Researcher: The target is a bacterial protein containing a nucleotidyltransferase domain, and the starting design is a 68-residue minibinder.

Target: MTKLQTPTTPQPNEEPQASDASLRKVLEKFPEITLAMLFGSVAQGTATASSDLDIAVAARHHLSAEQKMALITALADHTGRPIDLIDLNSIGQPLLSQIVMHGRRVLGSAAAHGELISRHLVEMADFMPLLNRILKERREAWIGK

Starting binder: SRELAREIRKEIRRLRRLARRAEARGNPRKARRIRYIAEVIEVVLRQDDDDEDLATLLAVARRVARRL

This is the structural model for those sequences.
């Protein structure tokens, strides 16, 4: 297998993950989801039987608590694992950088994945001006619209 | 495609030059930020082979460079 399918690069070679296709089928039951990224020990192939499934999702709209619970339940039923679900629409550092750099896409288009990367990098490029508006301004919820 | 990857590597080199200029101007925090941006683009480039993914990454790299 093998030599070409090295280390953690998603594109090459996630051939042995029959569970990626089955995870995608579960995720497809939630049509709001536009991107799902597997990360952490399961994605890296270092998980034990007690490891969580670490998965991050983006949706067209912010996921409600009900939607998150339904998704967690479906994933836990499918995998038999505790689920650590991250909402990409509300994620911060350092988790966002871990997902962008080390995660594996199991659902979503190149455009959706690129939008996640773009959001991360634009925030880094604009860091001080944008961050100053958010942190100092905190004035009104309308900043977060 | 090899042409798209080459264009992305040109953007990475441009970003690294911008970081060196920021360091020379006495702004090491900005320089570190730009180097991180370049590193992220390089990591994602190594993951991608599909032309759609590469074209998307190139567009992202160019957009980010314009904001710096």
């Amino acid at each position: 297998m093998t030599k070409l399918q090295t280390p953690t690069t998603p594109q090459p070679n996630e051939e042995p993950q029959a569970s990626d296709a089955s995870l995608r089928k579960v995720l497809e039951k939630f049509p709001e989801i536009t991107l799902a990224m597997l990360f952490g020990s399961v994605a890296q192939g270092t998980a034990t039987a007690s490891s969580d499934l670490d998965i991050a999702v983006a949706a067209r709209h912010h996921l409600s608590a009900e939607q998150k619970m339904a998704l967690i339940t479906a994933l836990a039923d499918h995998t038999g694992r505790p689920i650590d679900l991250i909402d990409l629409n509300s994620i911060g550092q350092p988790l966002l950088s871990q997902i962008v750099m080390h995660g594996r896409r199991v659902l979503g288009s190149a455009a959706a994945h690129g939008e996640l990367i773009s959001r991360h990098l634009v925030e880094m490029a604009d860091f001080m001006p944008l961050l100053n508006r958010i942190l100092k301004e905190r004035r009104e919820a309308w900043i977060g619209k | 495609s090899r042409e798209l990857a080459r264009e992305i590597r040109k953007e990475i080199r441009r970003l690294r030059r911008l970081a060196r200029r920021a360091e020379a101007r006495g702004n090491p925090r900005k320089a570190r930020r730009i180097r991180y941006i370049a590193e992220v683009i390089e990591v994602v480039l190594r993951q991608d082979d599909d032309d759609e993914d590469l074209a998307t990454l190139l567009a992202v790299a160019r957009r980010v460079a314009r904001r710096l």

Where does it sit?

Modeller: Its second and third helices lie against a mostly helical patch of the target, with M101, I117, L121, M124 and A125 offering nonpolar surface and R105, S118, H120 and D126 offering polar groups. Every structure and effect on binding here is computed, with no laboratory measurement behind it. Residues we name up to 68 are the binder's, and higher numbers are the target's. Each round is compared with the template, the best design so far.

Researcher: Rate V60I: does it help, hurt or make no difference?

Modeller: It hurts predicted binding. V60, in the third helix, rests against the target's G114 and S118. Isoleucine also reaches I117, but the binder shifts, and R67 loses its packing on V122 and its salt bridge to D126. Those losses may outweigh the local gain.

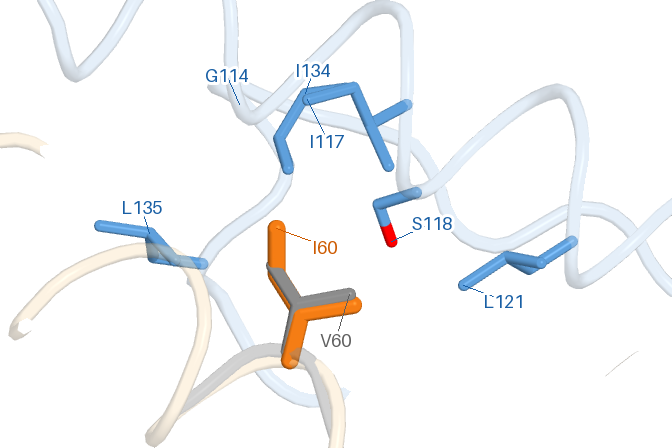
V60I near target G114, I117 and S118, with the old binder laid onto the new pose, the old side chain gray, the new one orange and target residues blue. These views use one predicted model apiece and draw its polar contacts as dashes; the text goes by what most predictions agree on, which may be fewer bonds.

Researcher: True or false: I37T+D53H+V60R strengthens binding.

Modeller: False; predicted binding is far weaker, with no reliable placement of the binder. The changes put polar threonine where I37 meets L121, M124 and A125, remove the charge that pairs with R105, and bring a long cation to the snug spot beside G114. Any could be responsible.

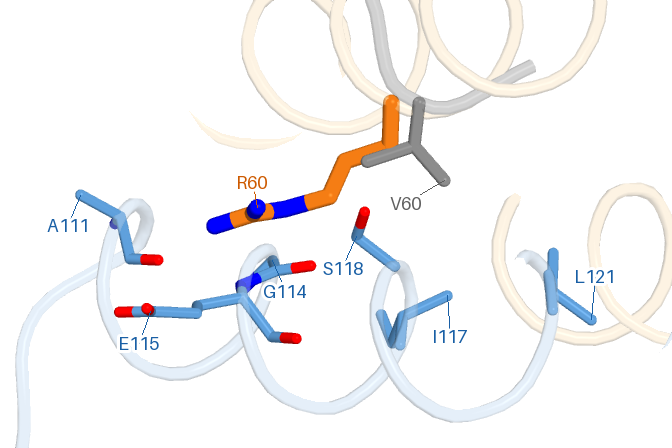
V60R laid onto the earlier pose, near target G114, I117 and S118.

Researcher: Does Y36H bind less well than the template?

Modeller: Yes, much less well in the prediction. Y36, in the second helix, hydrogen-bonds to H120 and lies against both H120 and M124. The shorter histidine keeps only M124. V40 picks up H120, but I37 loses L121, so the interface seems to loosen beyond the changed position.

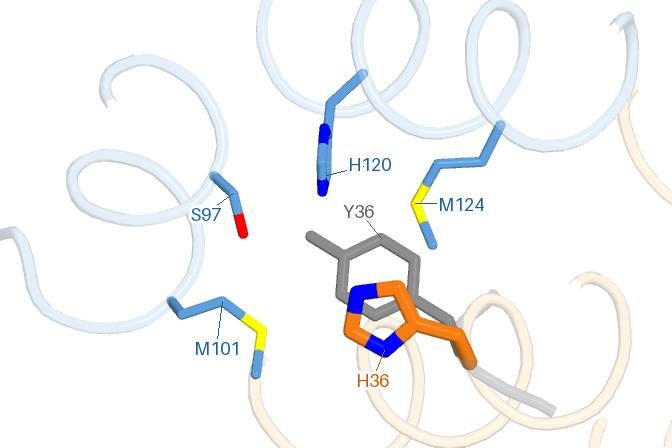
Y36H beside target H120 and M124.

Researcher: How would you rate V64A?

Modeller: It is predicted to hurt badly. V64 in the third helix presses against L121, which alanine hardly reaches. I41 also loses L121, I37 loses A125 and V60 loses S118, suggesting that valine supports a whole cluster of packing.

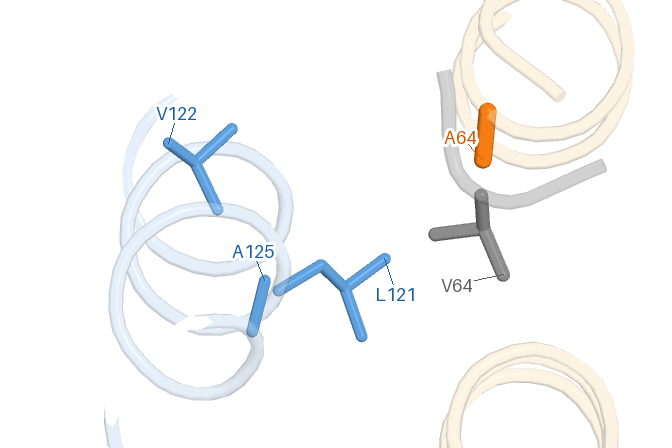
V64A near target L121, V122 and A125.

Researcher: True or false: V43W+R46S+R67V improves binding.

Modeller: False; the modelled outcome is far worse, and the docking is uncertain. Tryptophan may crowd the spot where V43 meets M101, and valine cannot replace R67's salt bridge to D126. R46 has no consistent target contact. The effects cannot be separated.

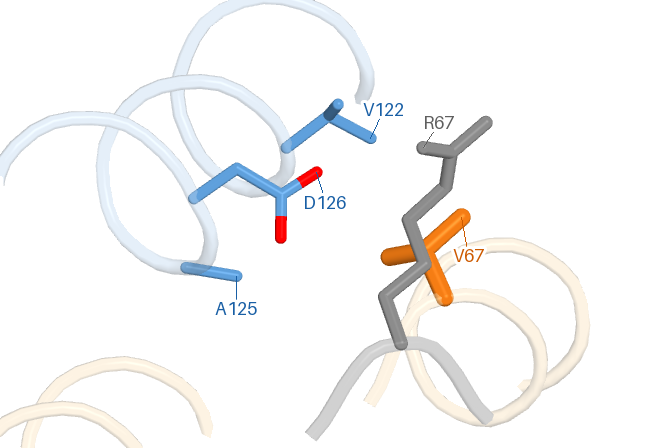
R67V near target V122 and D126.

Researcher: Is I37M+Q47K+R63A a weaker binder than the template?

Modeller: Yes, far weaker by prediction. M37 keeps isoleucine's partners. Q47 hydrogen-bonds to the backbone of M101, and lysine extends that to the backbones of V100 and G103. A63 gives up only a glancing contact with S118, while R67 slips off V122 and V40 gains H120. These contacts do not explain so large a drop.

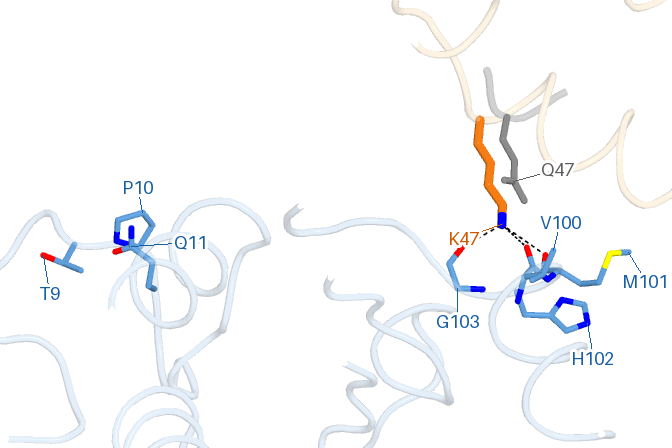
Q47K near target V100, M101 and G103.

Researcher: Does Q47N+L68G help or hurt?

Modeller: It hurts severely in the model, which finds no dependable pose. Asparagine is a carbon shorter than glutamine and may miss the M101 backbone. Glycine removes the terminal side chain that covers A125. Either loss could matter.

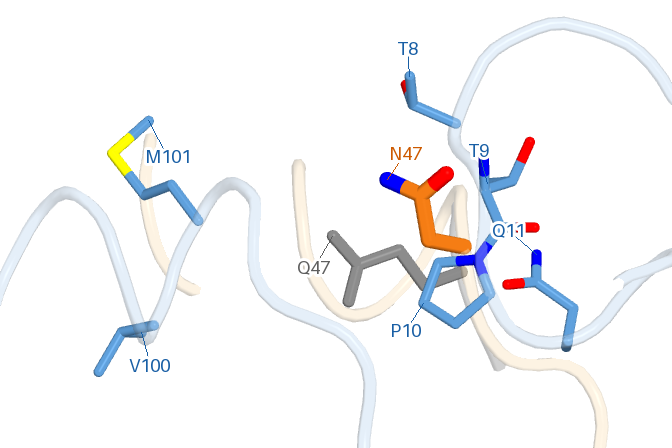
Q47N laid onto the earlier pose, near target V100 and M101.

Researcher: True or false: R33Q+V40I+V64Y tightens binding.

Modeller: False; expected binding falls sharply, and the binder's position is unresolved. R33 hydrogen-bonds to the backbone of M124, which glutamine may be too short to do. V40 sits against M101 and L121, and V64 against L121, so enlarging both might overfill that region.

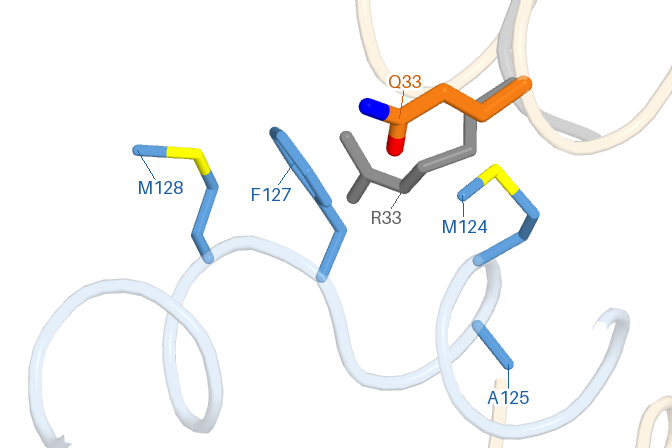
R33Q laid onto the earlier pose, near target M124 and F127.

Researcher: Does Y36H+D48F bind less well than the template?

Modeller: No, it is predicted to bind better and becomes the template. H36 again keeps only M124. But D48, a loop residue with no lasting target contact, becomes a phenylalanine lying against H113 and I117, while V44 loses its hold on I117. Since Y36H alone does badly, the gain points to D48F, probably because its ring covers nonpolar surface that aspartate cannot.

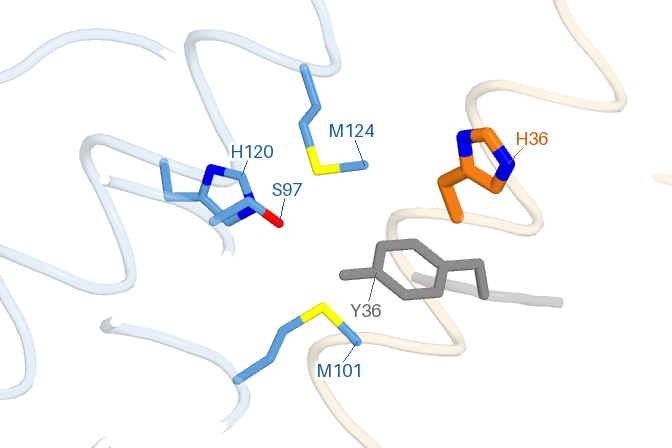
Y36H near target S97, H120 and M124.

Researcher: What is your rating for R63K?

Modeller: It helps predicted binding and is carried forward. In the current template, R63 in the third helix hydrogen-bonds to S118, and lysine does the same with the same charge. Its smaller tip may fit more easily, but the contacts show no reason for the gain.

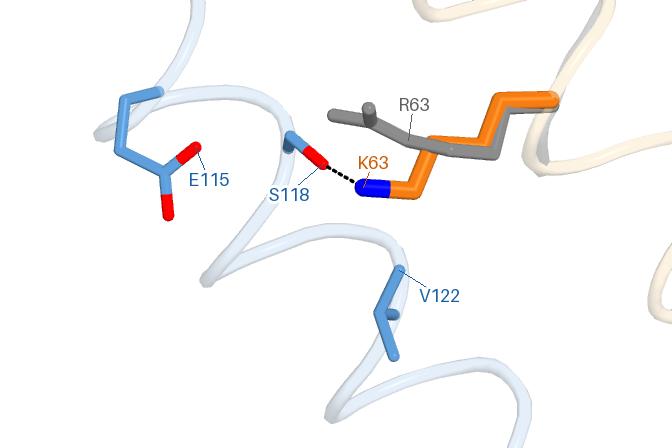
R63K near target E115, S118 and V122.

Researcher: True or false: V64F strengthens binding.

Modeller: False; computed binding is much weaker. The ring adds S118 and V122 to valine's contact with L121. Elsewhere I37 gains L121 and T56 gains A110, but R33 and I37 come off M124, and I41 off L121. With alanine also faring poorly, this position seems to need about valine's size.

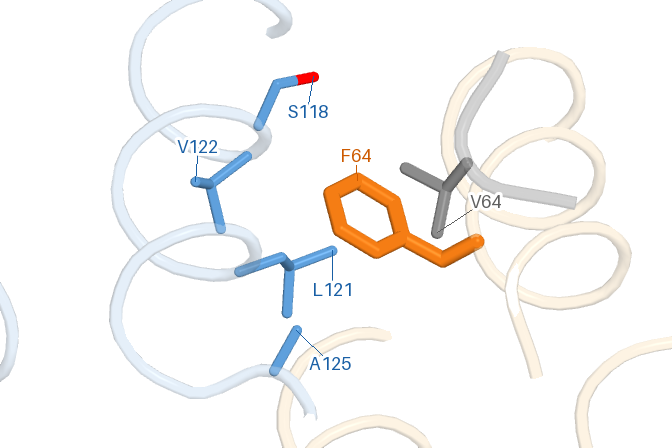
V64F near target S118, L121 and V122.

Researcher: Does V44L+V60I bind less well than the template?

Modeller: Yes, the prediction is weaker. Leucine turns V44's faint contact with I117 into real packing, and I60 keeps G114, I117 and S118, all of which valine now reaches. V40 loses M124, so the extra bulk may disturb the fit farther along the second helix.

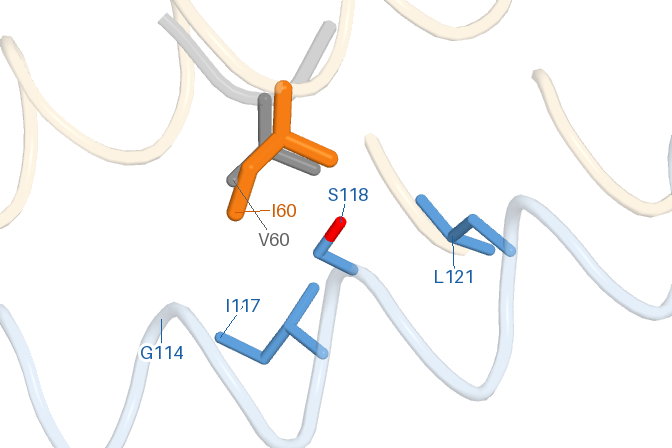
V60I beside target G114, I117 and S118.

Researcher: Rate I37V+Q47K+D53S.

Modeller: It hurts the modelled binding. V37 trades M124 for L121 while keeping A125, and K47 again bonds to the backbones of V100, M101 and G103. Serine only brushes R105, so the salt bridge is gone. T56 gains A110 and R33 loses A125. The lost charge pair is a plausible cause, though it is not isolated.

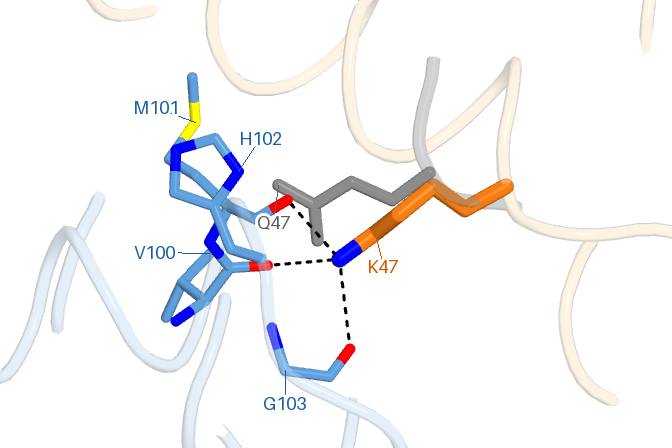
Q47K beside target V100, M101 and G103.

Researcher: True or false: L15F+V44L+V60I improves binding.

Modeller: True, predicted binding improves, and all three changes join the template. L44 and I60 pack as they do without L15F, when the pair does worse, so L15F makes the difference. Yet position 15, in the first helix, has no steady target contact with either side chain. Phenylalanine may adjust how the binder's helices sit together: H36 gains a hydrogen bond to H120 and E39 packs against M101, although R33 loses A125 and V40 loses M124.

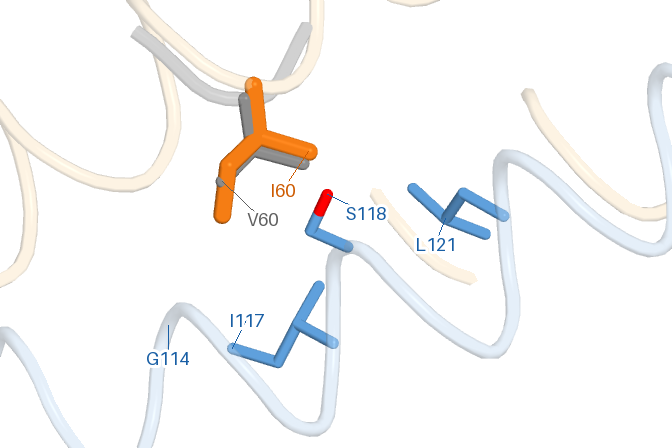
V60I near target G114, I117, S118 and L121.

Researcher: Is I34F+V43I+E52Y weaker than the template?

Modeller: Yes, it is expected to be far weaker. Position 34 stays off the target, and I43 keeps valine's contact with M101. E52 packs against A110, which tyrosine only grazes. H36 gains M101, but K63 loses its hydrogen bond to S118. No one change can be singled out.

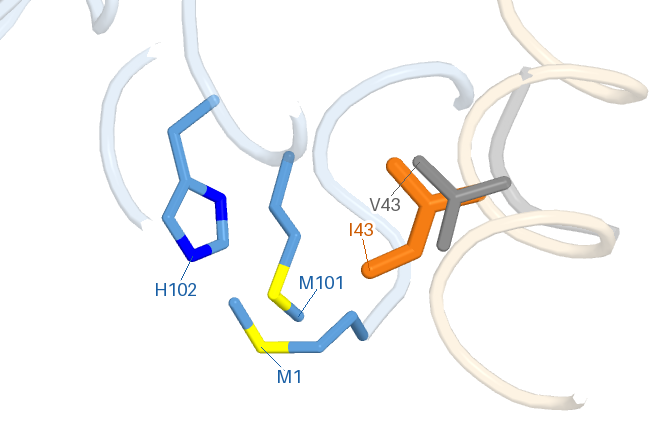
V43I beside target M101 and H102.

Researcher: Is I41W helpful, harmful or neutral?

Modeller: Very harmful in the prediction, with no trustworthy pose. I41 in the second helix is among the compact side chains surrounding L121. Tryptophan's broad, rigid ring probably cannot fit there without forcing the surfaces apart.

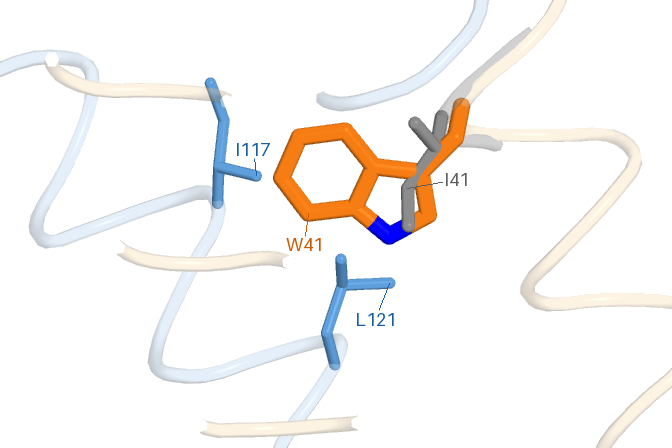
I41W laid onto the earlier pose, near target I117 and L121.

Researcher: True or false: F48Q+D53Q strengthens binding.

Modeller: False; predicted binding drops steeply. Q48 scarcely meets H113 and I117, where phenylalanine packs, and neutral Q53 cannot form aspartate's salt bridge with R105. This fits the earlier gain from F48, although both losses may contribute.

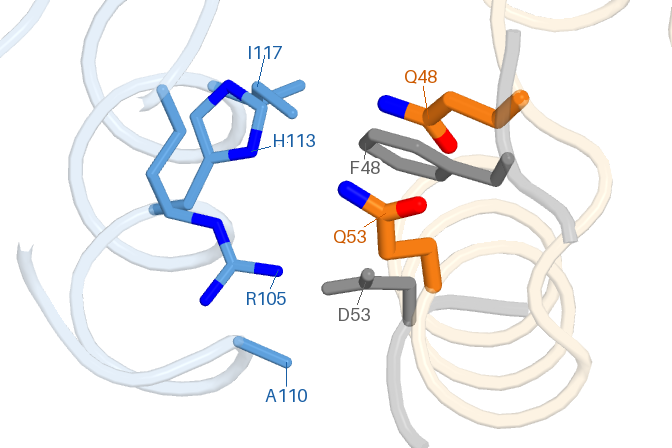
F48Q+D53Q near target R105, H113 and I117.

Researcher: Does E39G bind less well than the template?

Modeller: Yes, less well in the model. E39 in the second helix lies against M101, presumably through its nonpolar stem. Glycine removes that contact, and E52 also loses A110. Glycine's flexibility may unsettle the helix too.

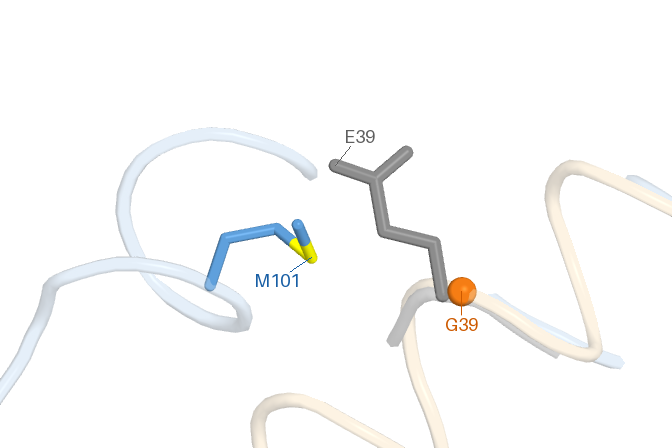
E39G beside target M101.

Researcher: Which design comes out best overall?

Modeller: The one carrying L15F+Y36H+V44L+D48F+V60I+R63K. It is predicted to bind far better than the start, and its interface is modelled with confidence.

Final binder: SRELAREIRKEIRRFRRLARRAEARGNPRKARRIRHIAEVIEVLLRQFDDDEDLATLLAIARKVARRL

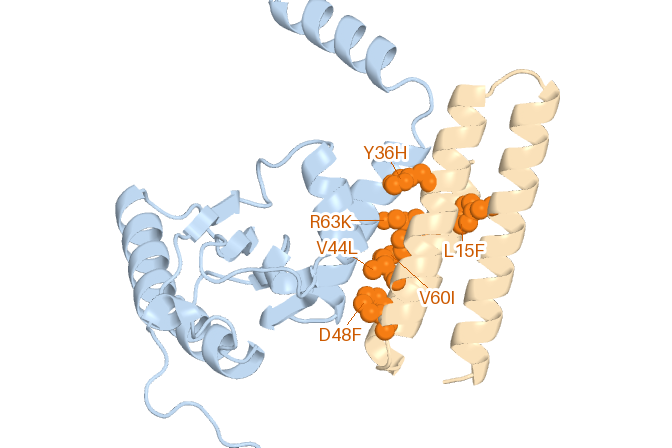
The whole final complex, with the target pale blue, the binder pale orange and the side chains that differ from the start as orange spheres.

Researcher: So what does this target want from a binder?

Modeller: The predictions favor compact aliphatic side chains around the target's L121, supplied by I37, V40, I41 and V64. Size matters there: avoid tryptophan at 41, and both alanine and phenylalanine at 64. They favor an aromatic ring at 48 over H113 and I117, and a side chain at 39 that joins V40 and V43 against M101. L44 and I60 add cover for I117, but come out ahead only with F15 in the first helix.

Around that core, the favored design has lysine at 63 for S118, aspartate at 53 for R105, and R33 and Q47 bonding to the target's backbone, although the last three are only ever changed in combination. Position 36 appears to suit a ring that can hydrogen-bond to H120: tyrosine at the start, or histidine once the other changes are in place. Avoid adding bulk or hydrogen bonds for their own sake, since several variants gain contacts at the changed residue, lose others nearby and are predicted to bind less well.